# Nanobody changes against a RelE family toxin

The target was the RelE family toxin component of a toxin-antitoxin system from Abiotrophia.

Target sequence: MTYSYEFTQKAEEDLEVILDYLTKELKNQQAAKKFLDALHECLKNLLVFPESGERVRNPYLPALGIRRKIIGHYIIYYAPYPKERKLRIIRLGHGLQDQAHLFMDLKSH

Starting nanobody, numbered sequentially along the chain: QLQLVESGGGLVQAGGSMRLSCAASRNIRGSLVGWHRQAPGKQRELVAKILFSVTDYADSVKGRFTISRDNTKNTVYLQMNSLKVEDTAVYYCAASNLLYIEVYWGQGTQVTVSS

Predicted complex (target, then binder):
């Protein structure tokens, strides 16, 4: 019934980059904590409503059925797997980034 | 599965310092790792947590305790300074994902602060 989630290795790296930027470059632990709180709430909601995210065109791996949710200035990209009751968190990106660039690395993995 | 082993506890005088270690049996870099404590007759409480470069602390330990990690050793530390008698507790390391699904606990290490 309840979905679980996992991060891909690339999504974990994306998360680390975001948190390092907020904590080390901006020296703003509060912003990093607020982002994590928002990510936590987003994931909780997605486990209940796994197909609630906006569909995203993925020219590299269209069969994945990638969806997105906005978290402040960032975007979480994920794919729901209903048969396995799992969400795969594919990438995290900044809202101004080119989505095609984010998905190019998925072909090698 | 994941095994966590705490060490570094013992007896220390009030005002003293102590460093706890939590060694993991595998890479926990992407895991949310926390130190919790349980004093006699009290409920277990979160003391500090760390995810990548983000740290957070209970109000009762802010400014005195520091959580850190060494990814090359798969180890998370709790540096405890300016120790008080009320810090006396069994300290536990825990690792989980962001939603606390699949939480793994260590066996705990006793910290006793004498006046």
């Amino acid at each position: 019934m309840t979905y679980s989630y996992e991060f891909t290795q690339k999504a974990e790296e994306d998360l680390e980059v975001i948190l390092d930027y907020l904590t080390k470059e901006l020296k703003n632990q509060q912003a990093a904590k607020k982002f994590l709180d928002a990510l936590h709430e987003c994931l909780k909601n997605l486990l209940v409503f796994p197909e609630s995210g906006e569909r995203v065109r993925n020219p590299y791996l269209p069969a994945l059925g990638i969806r997105r949710k906005i978290i402040g200035h960032y975007i979480i990209y994920y794919a729901p797997y209903p048969k396995e009751r799992k969400l795969r968190i594919i990438r995290l990106g900044h809202g101004l980034q080119d989505q095609a660039h984010l998905f190019m690395d998925l072909k090698s993995h | 599965q994941l095994q966590l082993v705490e060490s570094g506890g013992g007896l220390v005088q009030a005002g003293g310092s102590m460093r706890l270690s939590c060694a993991a049996s595998r890479n926990i870099r992407g895991s949310l790792v926390g130190w919790h404590r349980q004093a006699p007759g009290k409920q277990r409480e979160l003391v500090a947590k760390i995810l990548f470069s983000v740290t957070d602390y209970a109000d009762s330990v802010k400014g005195r305790f520091t959580i850190s990690r060494d990814n090359t050793k798969n180890t998370v530390y709790l540096q405890m300074n300016s120790l008080k008698v009320e810090d006396t507790a069994v300290y536990y390391c825990a690792a989980s994902n962001l939603l606390y699904i699949e939480v793994y606990w260590g066996q705990g290490t006793q910290v006793t602060v004498s006046s």

All structures and outcomes here were predicted by computation, and none was measured.

## Round 1: L to Y at position 51

Binder L51 in CDR2, which lay against target L19 and L36, became tyrosine. Predicted binding improved, making this design the incumbent. Y51 kept target L36 and reached L15 instead of L19, suggesting that the larger ring fitted this hydrophobic patch better.

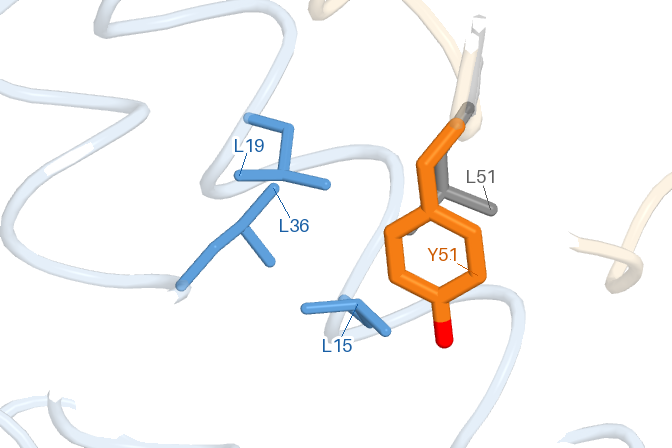
L (gray) to Y (orange) at position 51, with target L15, L19 and L36 (blue). Each close-up shows one of several predicted models, with close polar atoms joined by dashes; some don't hold up in repeat predictions, and the text doesn't count them.

## Round 2: F to Y at position 52

Tyrosine replaced binder F52, a CDR2 residue touching target L15, E16 and L19. Predicted binding was essentially unchanged, and the incumbent stayed. Y52 met the same residues, so its hydroxyl apparently added little.

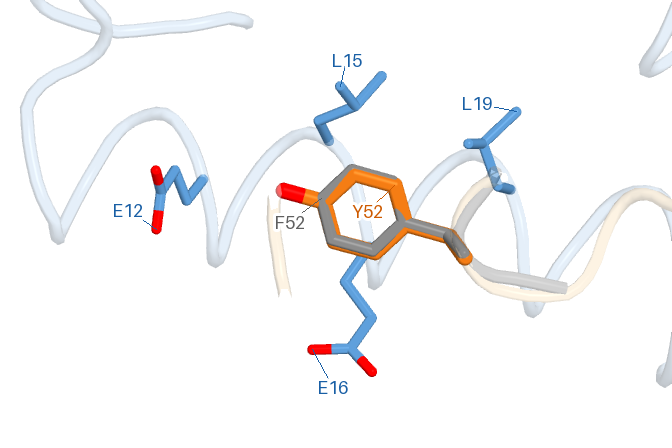
F to Y at position 52, with target E12, L15, E16 and L19.

## Round 3: F to Y at position 52, I to M at position 101

Binder F52, against target L15, E16 and L19, again became tyrosine, while CDR3 residue I101, which only grazed target Y5 and L47, became methionine. The modelled interface improved, and both changes entered the incumbent. Y52 kept the same partners, and M101 settled against target S4, Y5 and L47. Since Y52 alone had made little difference, the gain probably came from methionine's longer, flexible reach.

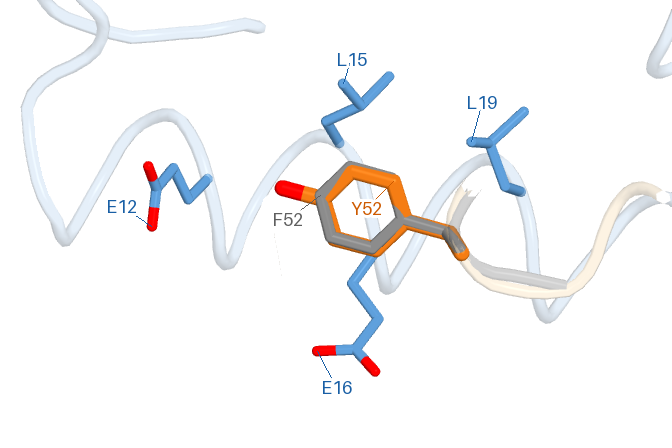
F to Y at position 52, beside target E12, L15, E16 and L19.

## Round 4: L to F at position 98, Y to G at position 100

In CDR3, phenylalanine replaced L98, which touched target L39 and H40 and made a backbone hydrogen bond to Y5. Glycine replaced binder Y100, which had no lasting target contact. The pair was expected neither to help nor to hurt and was dropped. F98 added target L36 and L43, and binder N97 and the L99 backbone gained hydrogen bonds to target Y5. Binder M101 lost target S4 and L47, perhaps offsetting those gains.

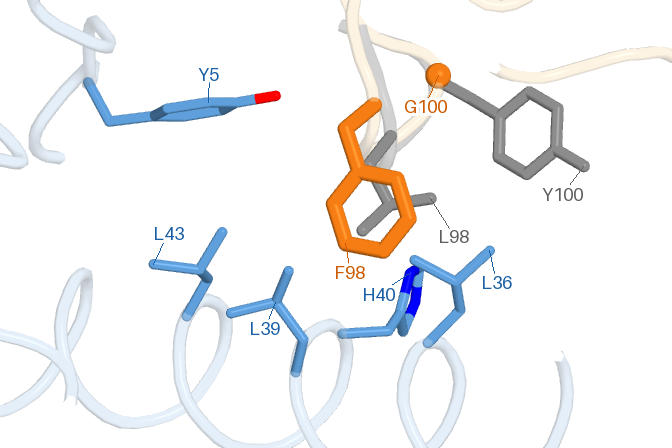
L to F at position 98 and Y to G at position 100, with target Y5, L36, L39, H40 and L43.

## Round 5: T to I at position 55

Binder T55 in CDR2, whose backbone hydrogen-bonded to target Q29 and K33, became isoleucine. Predicted binding held steady, and T55 stayed. I55 made the same bonds, which presumably depended little on the side chain.

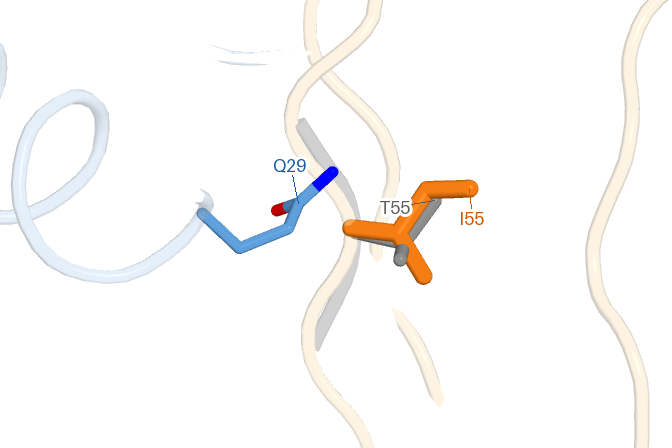
T to I at position 55, with target Q29.

## Round 6: G to E at position 30

Glutamate replaced binder G30, a CDR1 residue that brushed target E12. This was predicted to destabilize the complex greatly and was discarded. The nanobody could no longer be placed reliably. Repulsion from target E12, crowding or the loss of glycine's flexibility could have been responsible.

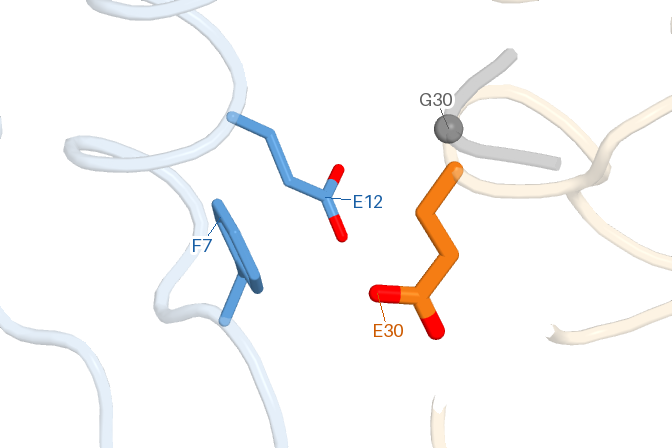
G to E at position 30, with target F7 and E12.

## Round 7: Y to R at position 51, V to I at position 54

Binder Y51, against target L15 and L36, became arginine, and its CDR2 neighbour V54, against target L19, K33 and L36, became isoleucine. Predicted binding was sharply reduced, and neither change was kept. No dependable bound arrangement emerged. A charge among leucines was a plausible cause, although the bulkier isoleucine could also have contributed.

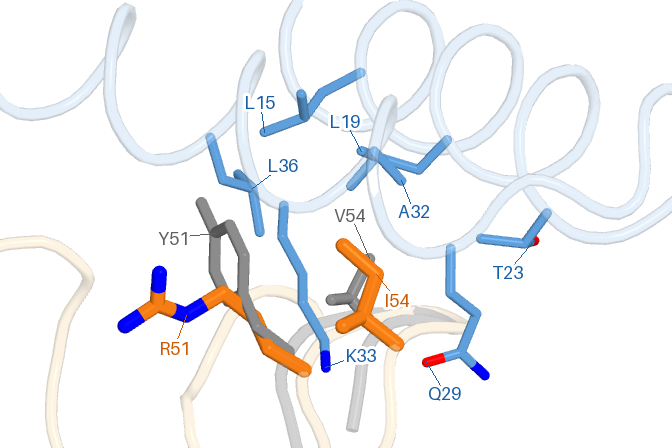
Y to R at position 51 and V to I at position 54, with target L15, L19, K33 and L36.

## Round 8: R to K at position 29

Lysine replaced binder R29 in CDR1, which formed a salt bridge with target E16. The modelled interface fared about the same, leaving the incumbent in place. K29 preserved the bridge, though binder V54 lost target K33. Either positive side chain seemed adequate.

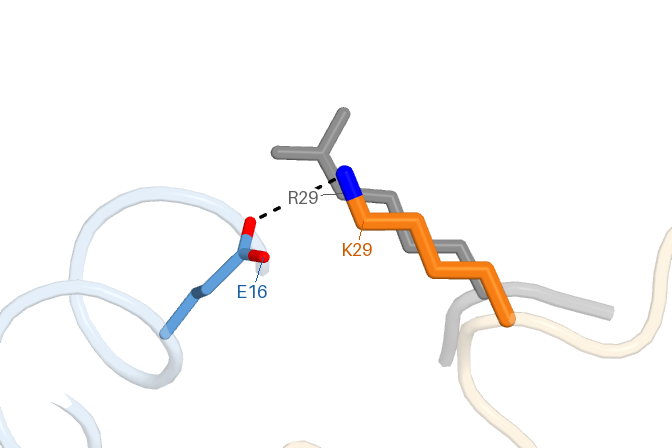
R to K at position 29, with target E16.

## Round 9: R to K at position 29, N to D at position 97

Binder R29, paired with target E16, became lysine, and CDR3 residue N97, resting on target Y5, became aspartate. Predicted binding hardly moved, so neither was adopted. The salt bridge persisted, binder D97 and the L99 backbone hydrogen-bonded to target Y5, and binder Y51 reached target L19. Possibly balancing this, binder V54 and M101 lost target K33 and S4, respectively.

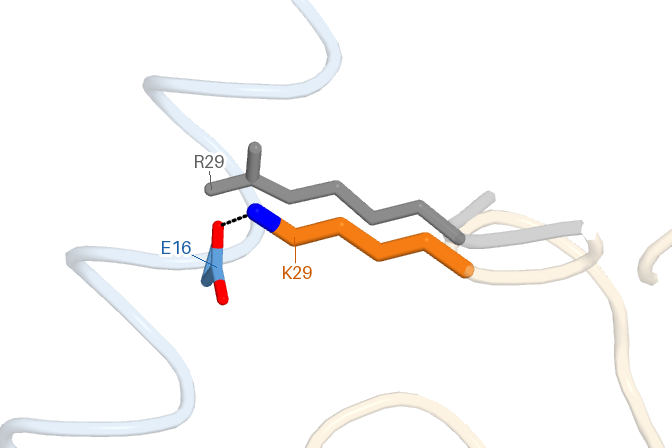
R to K at position 29, beside target E16.

## Round 10: Y to R at position 51, N to Q at position 97

Arginine replaced binder Y51, which touched target L15 and L36, and glutamine replaced binder N97, which touched target Y5. Together they were expected to hurt badly, and the incumbent stood. The binding geometry was too uncertain to assign contacts. R51, shared with round 7, was the likelier cause, but it was never tested alone.

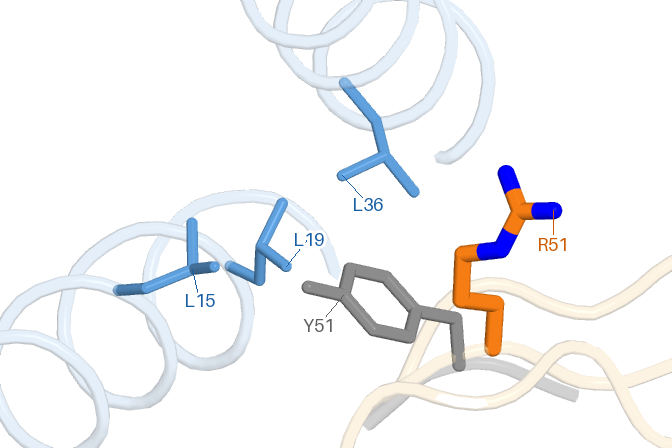
Y to R at position 51, with target L15, L19 and L36.

## Round 11: Y to L at position 52

Binder Y52, lying across target L15, E16 and L19, became leucine. The modelled interface deteriorated, and Y52 was retained. L52 had the same partners and binder Y51 gained target L19, but binder T55 lost its backbone bonds to target Q29 and K33, and binder L98 lost its packing against target H40. An aromatic ring here may have helped seat the wider interface.

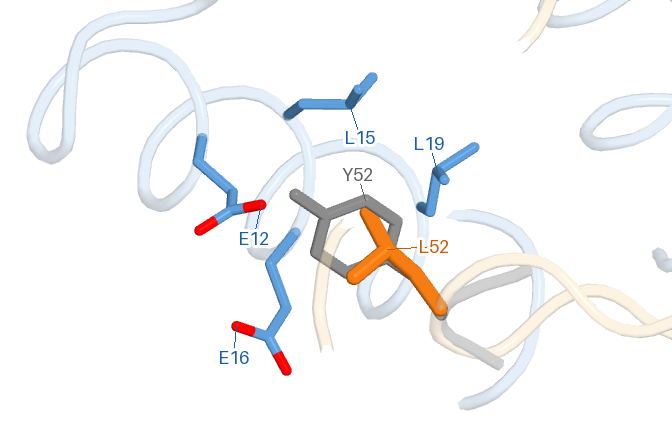
Y to L at position 52, with target E12, L15, E16 and L19.

## Round 12: Y to Q at position 52, M to L at position 101

Binder Y52, against target L15, E16 and L19, became glutamine, and binder M101, against target S4, Y5 and L47, became leucine. Predicted binding was greatly reduced, and both changes were dropped. Q52 lost target L15, L101 only skimmed target L47, and, among other shifts, binder T55 lost its bond to target Q29. Poorer hydrophobic packing at either site could have explained the decline.

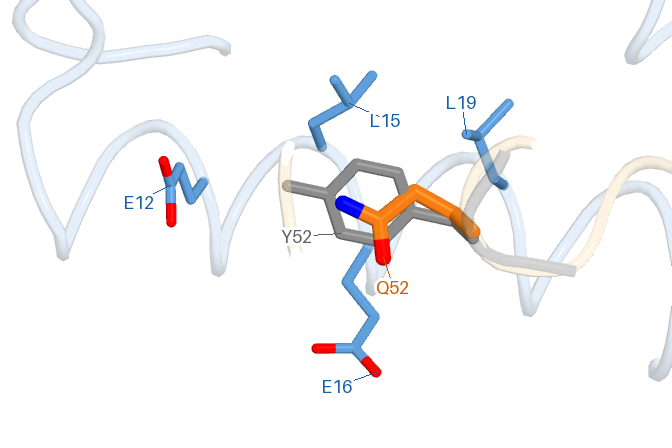
Y to Q at position 52, with target E12, L15, E16 and L19.

## Round 13: N to D at position 97

Binder N97, next to target Y5, became aspartate on its own. This left predicted binding about level and was not carried forward. D97 and the binder's L99 backbone gained hydrogen bonds to target Y5, while binder M101 lost target S4. The new bonds may merely have repaid the cost of taking a charge partly out of water.

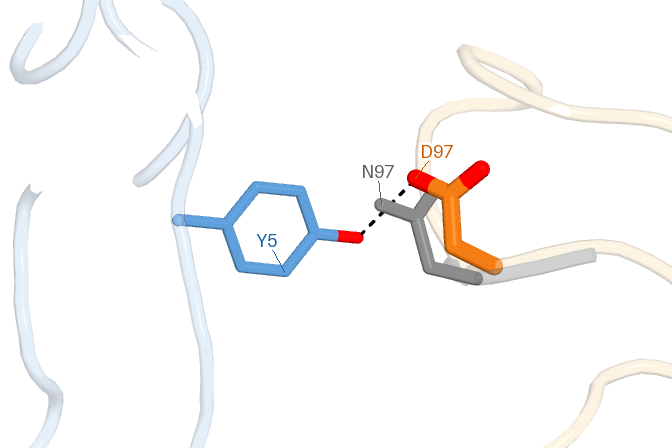
N to D at position 97, with target Y5.

## Round 14: S to E at position 53

Glutamate replaced binder S53 in CDR2, which hydrogen-bonded to target D20 and T23 and, through its backbone, to Q29. The change was predicted to destabilize the complex and was set aside. E53 kept only the backbone bond, while binder V54 lost target L19 and binder T55 lost its bond to target Q29. A long, acidic side chain probably fitted poorly beside target D20.

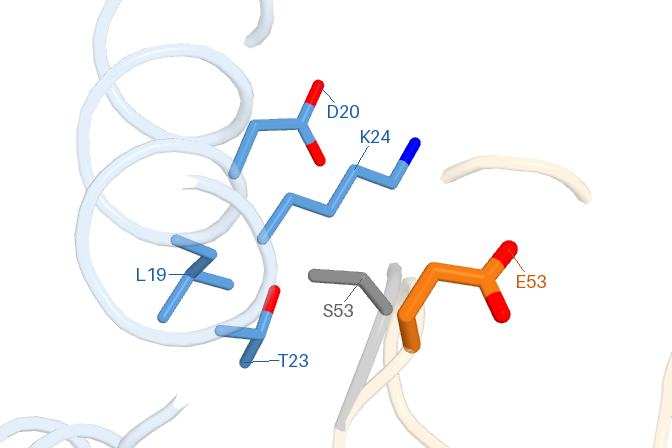
S to E at position 53, with target L19, D20, T23 and K24.

## Round 15: Y to H at position 51

Binder Y51, spanning target L15 and L36, became histidine. The modelled interface deteriorated severely, so tyrosine stayed. H51 touched only target L36. Its small, polar ring likely suited this patch less than either tyrosine or leucine.

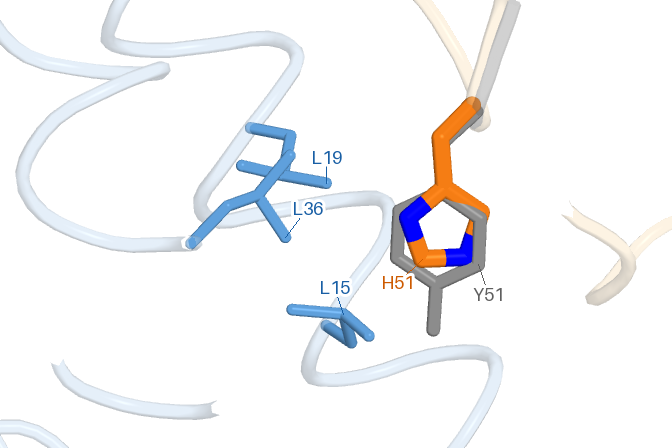
Y to H at position 51, with target L15, L19 and L36.

## Round 16: L to H at position 98, L to M at position 99

Histidine replaced binder L98, which contacted target Y5, L39 and H40. Methionine replaced its CDR3 neighbour L99, nestled among target Y5, H40, L43, K44 and L47. The pair was expected to hurt greatly and was rejected. H98 kept the backbone bond to target Y5 but turned toward F7 and E12, hydrogen-bonding to the latter. M99 touched only target L39 and H40, and binder N97 and M101 lost target Y5 and L47, respectively. CDR3 seemed to have lost much of its hydrophobic fit, though neither change could be singled out.

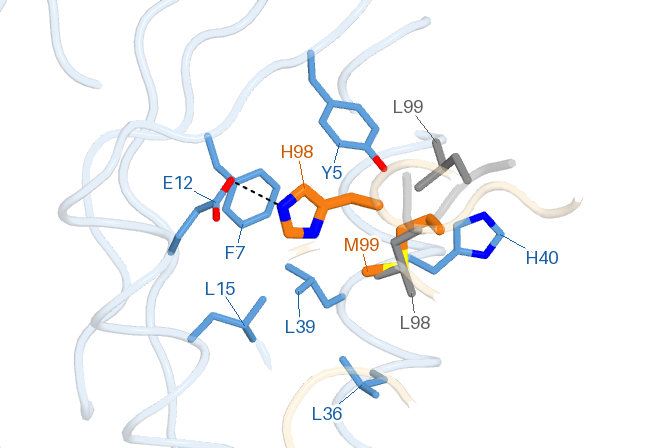
L to H at position 98 and L to M at position 99, with target Y5, F7, E12, L39 and H40.

## Round 17: V to D at position 54

Binder V54, tucked against target L19, K33 and L36, became aspartate. Predicted binding fell steeply, and the incumbent remained. No trustworthy placement was found. Burying a carboxylate beside leucines probably cost more than any attraction to target K33 could return.

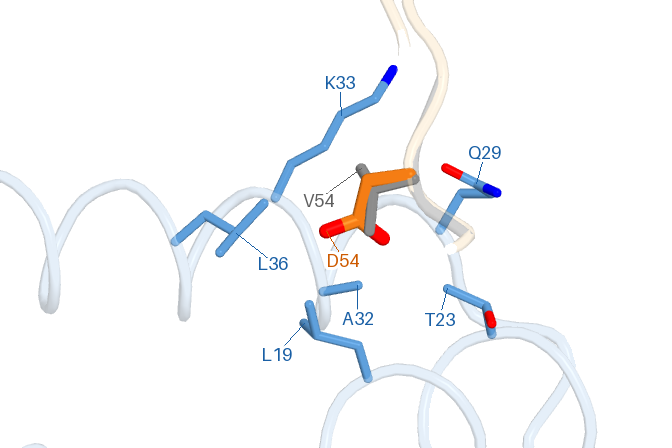
V to D at position 54, overlaid on the incumbent's pose, with target L19, A32, K33 and L36.

## The final design

The best design came from round 3 and carried L to Y at position 51, F to Y at position 52 and I to M at position 101. Its interface was modelled with confidence, and predicted binding was greatly improved over the start.

Final sequence: QLQLVESGGGLVQAGGSMRLSCAASRNIRGSLVGWHRQAPGKQRELVAKIYYSVTDYADSVKGRFTISRDNTKNTVYLQMNSLKVEDTAVYYCAASNLLYMEVYWGQGTQVTVSS

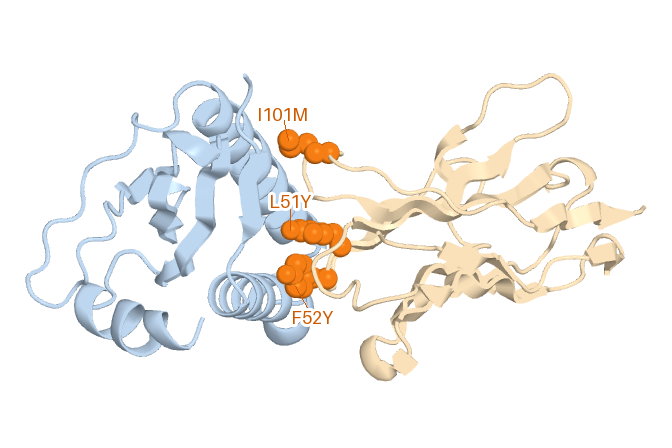
The final complex, with the target pale blue, the binder pale orange and the changed side chains as orange spheres.

## What this target wanted

In CDR2, the predictions favored tyrosine at 51, phenylalanine or tyrosine at 52 and valine at 54, together covering target L15, L19 and L36. Small, polar S53 suited target D20 and T23, while binder position 55 worked through its backbone. Salt bridges joined binder R29 or K29 to target E16, and binder D56, never varied, to target K33.

In CDR3, they favored hydrophobic side chains against target Y5 and the helix from L39 to L47: leucine at 98 (phenylalanine seemed tolerated), leucine at 99 and methionine at 101. Extra hydrogen bonds to target Y5 brought no clear predicted gain.

The predictions argued against acidic residues at binder positions 30, 53 and 54, histidine at 51 and leucine at 52. Arginine at 51, glutamine at 52 and histidine at 98 also looked worth avoiding, though each was seen only alongside another change.